Scientist: The target is pseudoazurin, a small copper-binding electron carrier, here from Gammaproteobacteria. We begin with a 94-residue minibinder.

The target sequence is: MSSISLRGAILALAMASTSALAADHEVKMLNQGKDGMMTFEPGFLNVAAGDTVTFLPTDMAHNTHSVLSPAEGATWNGSMGEKITVTLNKEGVYLYQCDPHLPLGMVGVIQVGEASNLKDAKKHAEGMNDRIAVNKERLQQYLGLVK

The starting binder sequence is: QKKKDKDKKEESIKEFVKWIEKEIEQFYDEFKRMKRRGELDDEVIDEFMRTFYPYIRGLEEILKNGDVDDDQREEFEELIREVREFIRELKEAQ

The two are predicted to dock like this:
């Protein structure tokens, strides 16, 4: 009796776990996007732990370089025009940029689950904003979307 | 603290200018190579222009915001002229 009930519960959990497969997300690197020139699109992305993010060199003259990650979180530094895929296992806020286009505000924000490092991310973003000359509000607008 | 923040922005702008100059040189060399090999078509030329139009807008916005001194302003204006000249050569190849 109890072993049959336990098998039923286990099968239900297995079926629920198959619906929780990791998702793949795409971020385009663009000369001109919806948020203006020199953009990652989407510029803000909210994902689950274990998801992947693929940076697409839709326009070739860009890279993606992580500049803040939560403790033990993924880091990356793509070459110009490189398609890269990162797996985001650690919860928190990730900040990244296109290195040559930081002065033009080419930045992005990824939230993975709980944003426990949001205060650190906001402080780091202040330092990034000191180096931005065009689209100066963009990074703060993306950070304002973190929940 | 304010002087440190101003120095960081100034250094970032200098790095951006150096990067634009290097990219103009590299793309101009690639453009000449592709032209000699008969590999230019309208799509390739449009891709080059999509890369360089935003640089003009970025430099103009920096100039407009008053973030540069007189020497930097002259440097930016010369760079804008260089990018515009390259765009003119691209259009003539179409």
């Amino acid at each position: 009796m109890s072993s049959i009930s336990l098998r039923g519960a286990i099968l239900a959990l297995a079926m629920a776990s198959t619906s929780a497969l990791a998702a793949d997300h795409e971020v385009k690197m663009l000369n001109q996007g919806k948020d203006g020139m020199m953009t990652f699109e989407p510029g803000f992305l909210n994902v689950a732990a274990g998801d992947t993010v693929t940076f697409l060199p839709t326009d070739m003259a860009h890279n993606t370089h992580s500049v803040l990650s939560p403790a033990e979180g993924a880091t990356w530094n793509g070459s110009m025009g490189e398609k890269i895929t990162v797996t985001l296992n650690k919860e928190g806020v990730y900040l990244y940029q296109c290195d040559p286009h930081l002065p033009l505000g080419m930045v992005g924000v990824i939230q993975v689950g709980e944003a426990s490092n949001l205060k650190d991310a906001k402080k780091h973003a202040e330092g990034m904003n000191d180096r931005i000359a065009v689209n100066k509000e963009r990074l703060q607008q993306y950070l304002g979307l973190v929940k | 603290q304010k002087k440190k923040d101003k120095d960081k922005k100034e250094e970032s702008i200098k790095e951006f200018v150096k990067w634009i100059e290097k990219e103009i040189e590299q793309f101009y060399d690639e453009f000449k190579r592709m032209k000699r090999r008969g590999e230019l078509d309208d799509e390739v030329i449009d891709e080059f222009m999509r890369t360089f139009y935003p640089y003009i807008r970025g430099l103009e916005e920096i100039l407009k915001n008053g973030d540069v001194d007189d020497d930097q302003r002259e440097e930016f204006e010369e760079l804008i002229r260089e990018v515009r000249e390259f765009i003119r050569e691209l259009k003539e190849a179409q």

What does the binding site look like?

Colleague: It is mostly loops, including the target's Asn31, Gln32, Met38, Ala61, Met80, Pro100, His101, Ala133 and Val134, with Pro103, Leu104, Asp130 and Arg131 in helices. The binder faces it with its first two helices. All the structures and effects here come from prediction rather than measurement, so real binding may differ.

Scientist: Take the starting design as our template, to be replaced whenever a mutant does better. What happens with F16V, E47N and T51N together?

Colleague: That mutant is predicted to impair binding. In the template, Phe16 on helix 1 rests against the target's Pro103 and Leu104. On helix 2, Glu47 is near the target's similarly charged Asp59, and Thr51 grazes its Asn31 and Ala61. The mutant cannot be placed reliably, so its contacts are unknown. Valine may be too short to cover the hydrophobic patch, but any of the substitutions could be responsible.

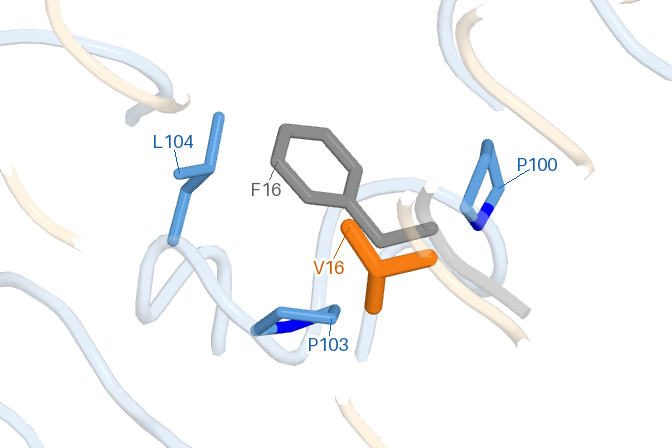
F16V, overlaid on the template's pose near Pro103 and Leu104, with the old side chain gray, the new one orange and target residues blue. These views use one predicted model apiece and draw its polar contacts as dashes; the description keeps to bonds found in a majority of the models.

Scientist: What about K8F, on helix 1?

Colleague: It is predicted to be deleterious. Lys8 makes only glancing contact with the target's Asp130 and Arg131, and with phenylalanine there the binder's position becomes uncertain. Losing a positive charge near Asp130 might matter in this template, though such faint contacts explain little.

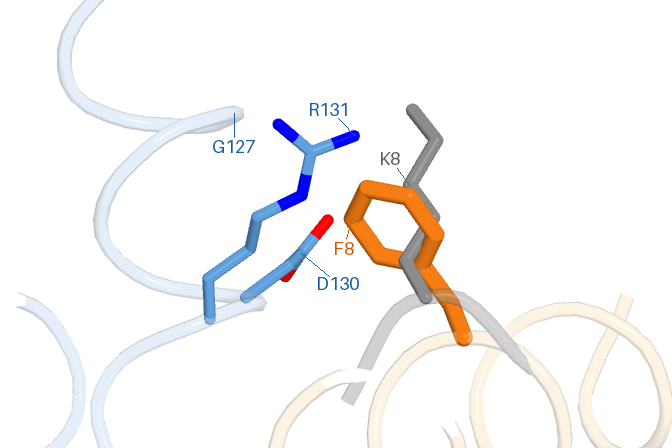
K8F beside the target's Asp130 and Arg131.

Scientist: And G66N, in the loop after helix 2?

Colleague: This substitution is predicted to improve binding, and the mutant becomes the template. Gly66 has no lasting contact with the target, whereas Asn66 hydrogen bonds to the backbone of the target's Ala133. The binder's Lys9 and Ile13 also settle against Ala133, and its Ile62 reaches Leu104, although its Tyr55 draws away from His101. An amide side chain is a natural partner for exposed backbone, and it may anchor this end of the interface.

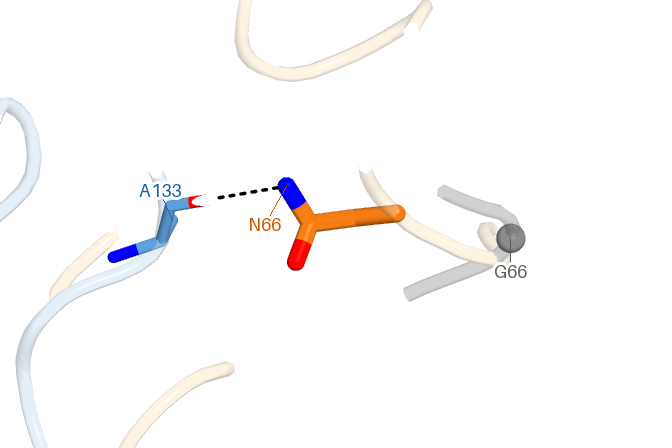
G66N next to the target's Ala133.

Scientist: How does T51L fare?

Colleague: It is predicted to impair binding severely. Thr51 lies near the target's Asn31 and Ala61 without steadily engaging either, and the leucine mutant has no trustworthy binding mode. The contacts offer no explanation. This mutant and the earlier one containing T51N both lose threonine's compact, branched shape, which may be the best fit here.

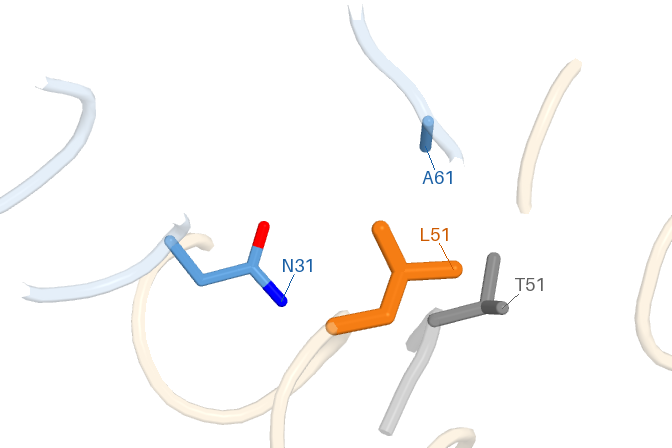
T51L with the target's Asn31 and Ala61.

Scientist: Suppose we combine E47D and E61R on helix 2.

Colleague: The pair is predicted to be strongly deleterious. The binder's Glu47 just brushes the target's Met60, while its Glu61 lies against Met37 and Val134. After the change, the complex is too uncertain to read. One substitution shortens a side chain, and the other reverses a charge and adds length beside nonpolar residues, but we cannot separate their effects.

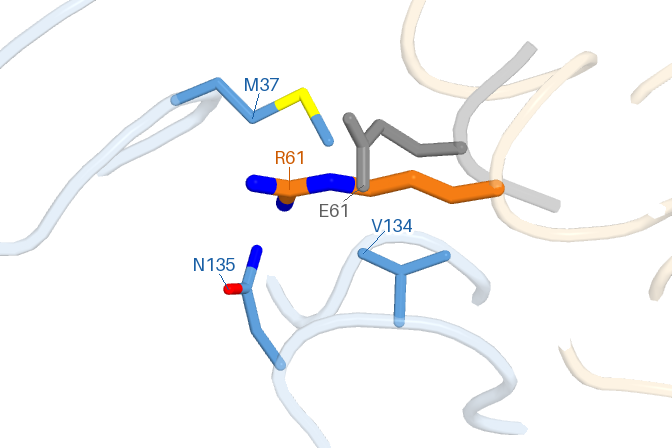
E61R near the target's Met37, Val134 and Asn135.

Scientist: What do S12E, R57W and E61L do together?

Colleague: They are predicted to weaken binding greatly. Ser12, on helix 1, nestles against the target's Arg131 and hydrogen bonds to its backbone. On helix 2, Arg57 hydrogen bonds to the target's Gln32, and Glu61 meets Met37 and Val134. No dependable arrangement emerges for the mutant. Putting larger residues in place of those hydrogen-bonding side chains could disturb both helices' contacts, though the loss cannot be assigned to any one change.

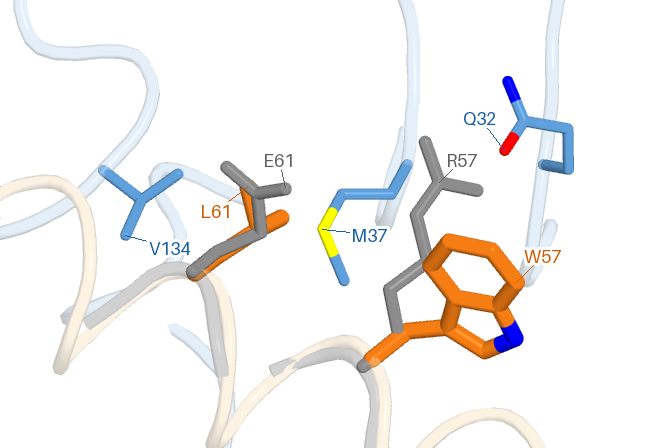
R57W and E61L, overlaid on the template's pose by the target's Gln32, Met37 and Val134.

Scientist: What if only position 12 changes, with S12Q?

Colleague: That alone is predicted to be highly deleterious. Serine's short hydroxyl reaches the backbone of the target's Arg131 at close range. Glutamine can also form hydrogen bonds, yet with it the binder finds no convincing fit. I infer that size matters as well as polarity: a longer side chain, like this one or the earlier glutamate, may hold helix 1 away from the target.

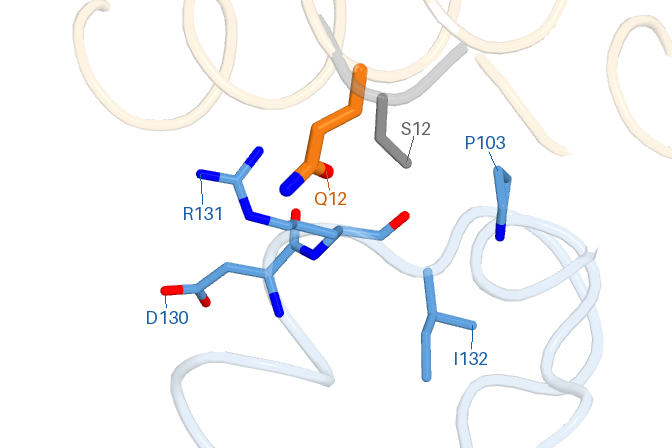
S12Q, overlaid on the template's pose among the target's Pro103, Asp130, Arg131 and Ile132.

Scientist: How about D5E with E11L, both on helix 1?

Colleague: Binding is predicted to be sharply impaired. In the template, Asp5 touches the target's Asp130 despite their shared negative charge, and Glu11 skims its Arg131. The mutant's placement is unresolved. Glutamate keeps the potential repulsion at position 5, while leucine removes a negative charge near the arginine. Either could contribute.

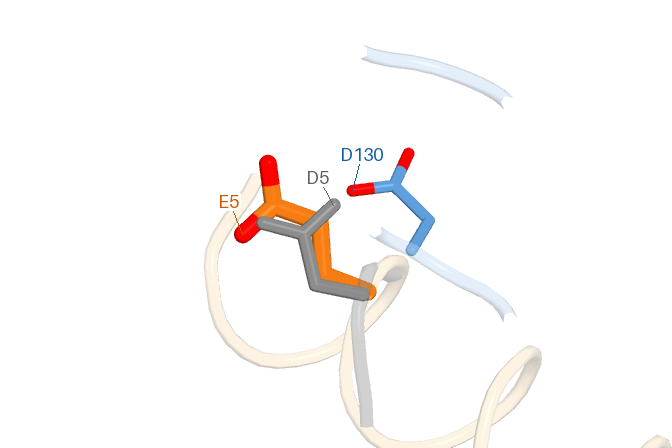
D5E beside the target's Asp130.

Scientist: What does K9L do on the same helix?

Colleague: It is predicted to be beneficial, so we carry it forward. Lys9 lies against the target's Ile132 and Ala133, and its backbone hydrogen bonds to the backbone of Asp130. Leu9 keeps all of this and also contacts Arg131. The position seems to use lysine's hydrocarbon stretch rather than its charge, and leucine supplies that surface without bringing a charged group near nonpolar neighbors.

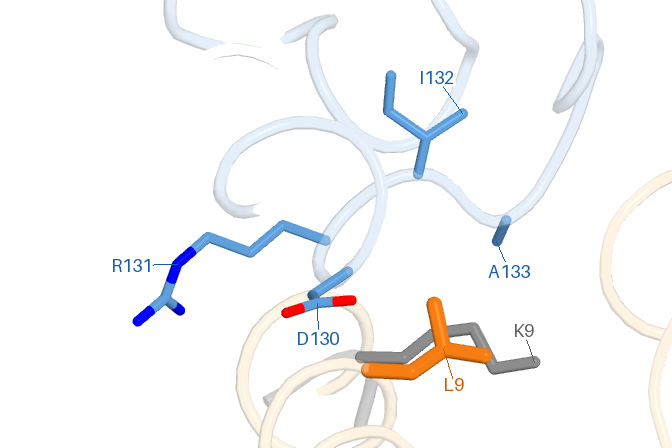
K9L with the target's Asp130, Arg131, Ile132 and Ala133.

Scientist: And I13F together with N66H?

Colleague: The prediction is a large loss of binding. Ile13, on helix 1, sits against the target's Ala133. In this template, Asn66 hydrogen bonds both to that residue's backbone and to the target's Lys136. The mutant cannot be positioned with any assurance. Rings converging on Ala133 might crowd it, or histidine might miss asparagine's bonding geometry, and this mutant cannot tell those possibilities apart.

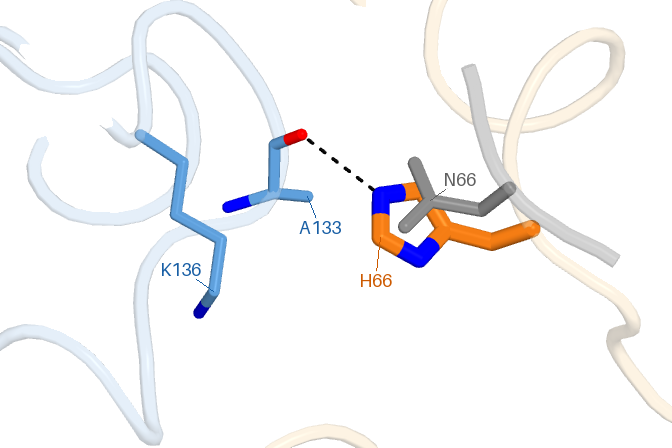
N66H near the target's Ala133 and Lys136.

Scientist: What happens when K8F is paired with Y55S?

Colleague: Together they are predicted to improve binding, and both enter the template. Lys8, which by now forms a salt bridge with the target's Asp130, gives way to a ring lying across Asp130 and Arg131. On helix 2, Tyr55 only grazes the target's His101, and Ser55 makes no persistent contact. Meanwhile the binder's Phe16 and Trp19 gain contact with His101, and Trp19 with Ala61, though its Pro54 loses Met38.

Removing tyrosine may make room for the aromatic residues of helix 1. However, K8F alone is predicted to be deleterious in the starting design, and this template also carries G66N and K9L, so we cannot tell whether Y55S or the changed background makes the difference.

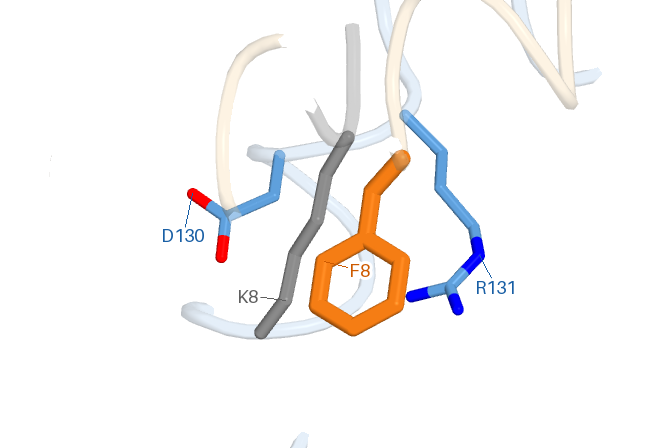
K8F alongside the target's Asp130 and Arg131.

Scientist: What is the effect of W19Y with D41E?

Colleague: The combination is predicted to be roughly neutral, and the template stays. Trp19, on helix 1, spans the target's Ala61, Met80, Pro100 and His101. Tyr19 retains only Pro100, and the binder's Phe16 loses His101. Position 41, in a binder loop, has no sustained target contact with either acid. A smaller aromatic ring appears tolerable here, although the contacts don't explain why losing that coverage costs so little.

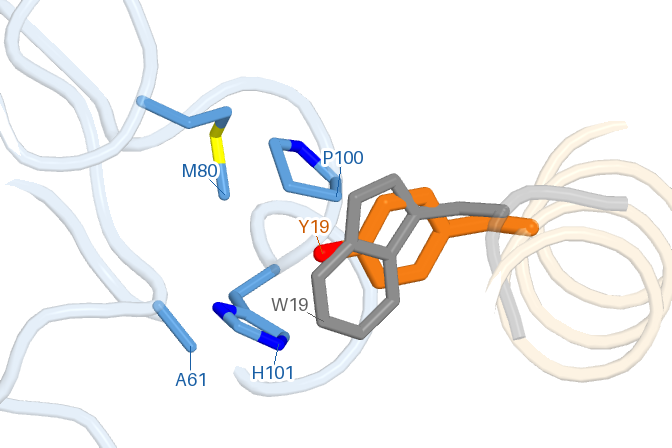
W19Y among the target's Ala61, Met80, Pro100 and His101.

Scientist: And S12F with W19M?

Colleague: These are predicted to impair binding drastically, and no credible complex results. The template has Ser12 bonded to the backbone of the target's Arg131, and Trp19 covering the patch around Pro100 and His101. Phenylalanine adds bulk and removes the hydroxyl, consistent with the other losses involving position 12. Methionine lacks tryptophan's broad, flat face, but its own effect is not isolated.

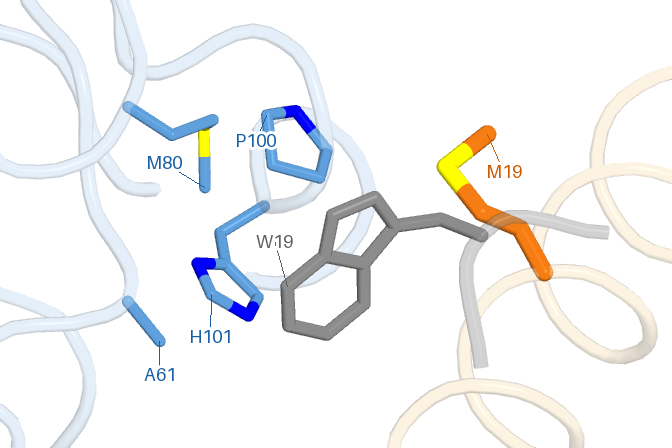
W19M with the target's Ala61, Met80, Pro100 and His101.

Scientist: What about R50S, on helix 2?

Colleague: It is predicted to leave binding about the same, so it is not adopted. Arg50 hydrogen bonds to the target's Asn31 through its own backbone, and Ser50 does likewise. That bond needs no particular side chain, which probably explains why the long, charged one is dispensable.

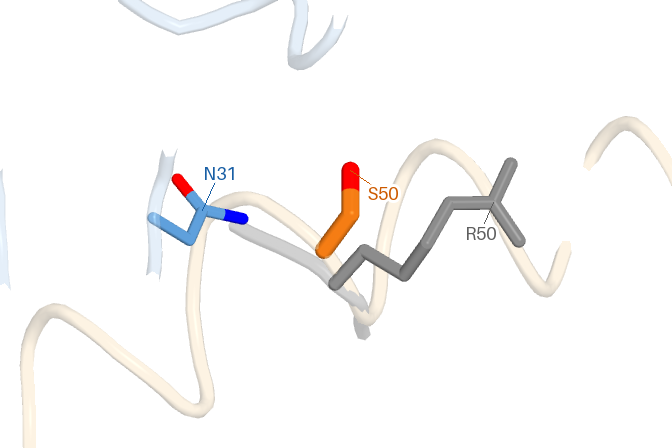
R50S next to the target's Asn31.

Scientist: How do F48Y, R50S and P54T behave together?

Colleague: This helix 2 combination is predicted to be beneficial, and it becomes the template. Neither Phe48 nor Tyr48 steadily touches the target. Position 50 still hydrogen bonds to the target's Asn31, now apparently through the serine side chain. Pro54 contacts Asn31, while Thr54 reaches Met38 as well. Elsewhere, the binder's Ile62 loses Ala133, and its Asn66 loses the bond to Lys136.

Replacing a proline restores a backbone amide hydrogen, which may let the helix sit better. Since R50S alone is predicted to be neutral, F48Y or P54T probably matters, possibly in concert with the serine, but neither appears on its own.

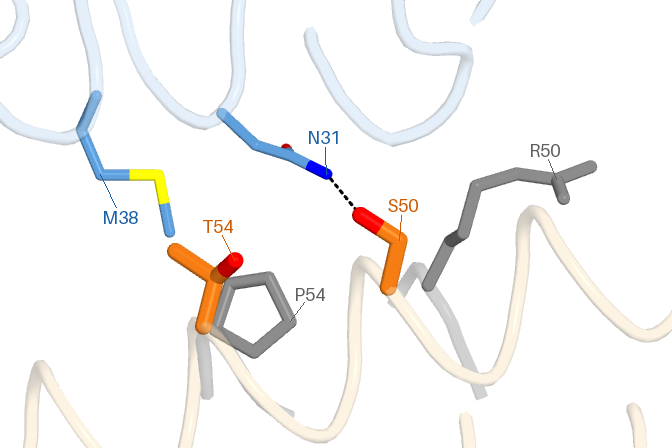
P54T and R50S with the target's Asn31 and Met38.

Scientist: Which design is best overall?

Colleague: The current template, carrying K8F, K9L, F48Y, R50S, P54T, Y55S and G66N. It is predicted to bind far better than the starting design, with a confidently modelled interface.

Its sequence is: QKKKDKDFLEESIKEFVKWIEKEIEQFYDEFKRMKRRGELDDEVIDEYMSTFYTSIRGLEEILKNNDVDDDQREEFEELIREVREFIRELKEAQ

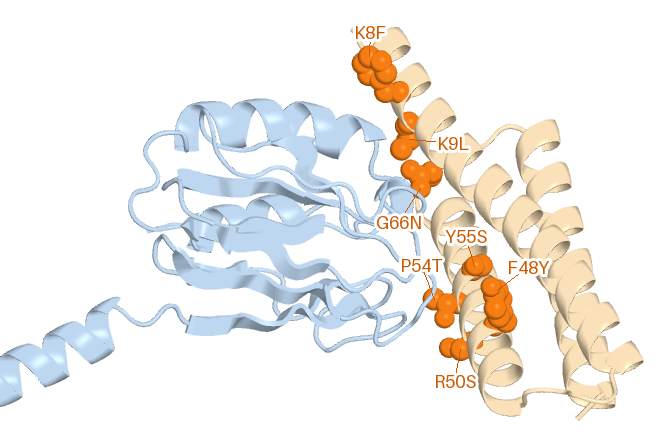
The whole final complex, with the target pale blue, the binder pale orange and side chains that differ from the start shown as orange spheres.

Scientist: So what does this target want from a binder?

Colleague: On helix 1, the predictions favor a small hydroxyl at position 12 for the backbone of the target's Arg131, with leucine at 9 and isoleucine at 13 against Ala133. They favor aromatic residues at 16 and 19 over the patch around the target's Pro100, His101, Pro103 and Leu104. Phenylalanine at 8 is favored only in the later background, with serine at 55.

Along helix 2, the favored design presents small polar residues at 50, 51 and 54 to the target's Asn31, Ala61 and Met38, and keeps Arg57 by Gln32, Glu61 by Val134 and Ile62 by Leu104. Just beyond, asparagine at 66 bonds to the backbone of Ala133.

The clearest things to avoid, according to the predictions, are a larger side chain at 12 and leucine at 51. Shrinking Phe16, removing the ring at 19, replacing Arg57 or Glu61, putting rings at 13 and 66, and pairing D5E with E11L also look risky, though that evidence comes only from combined substitutions.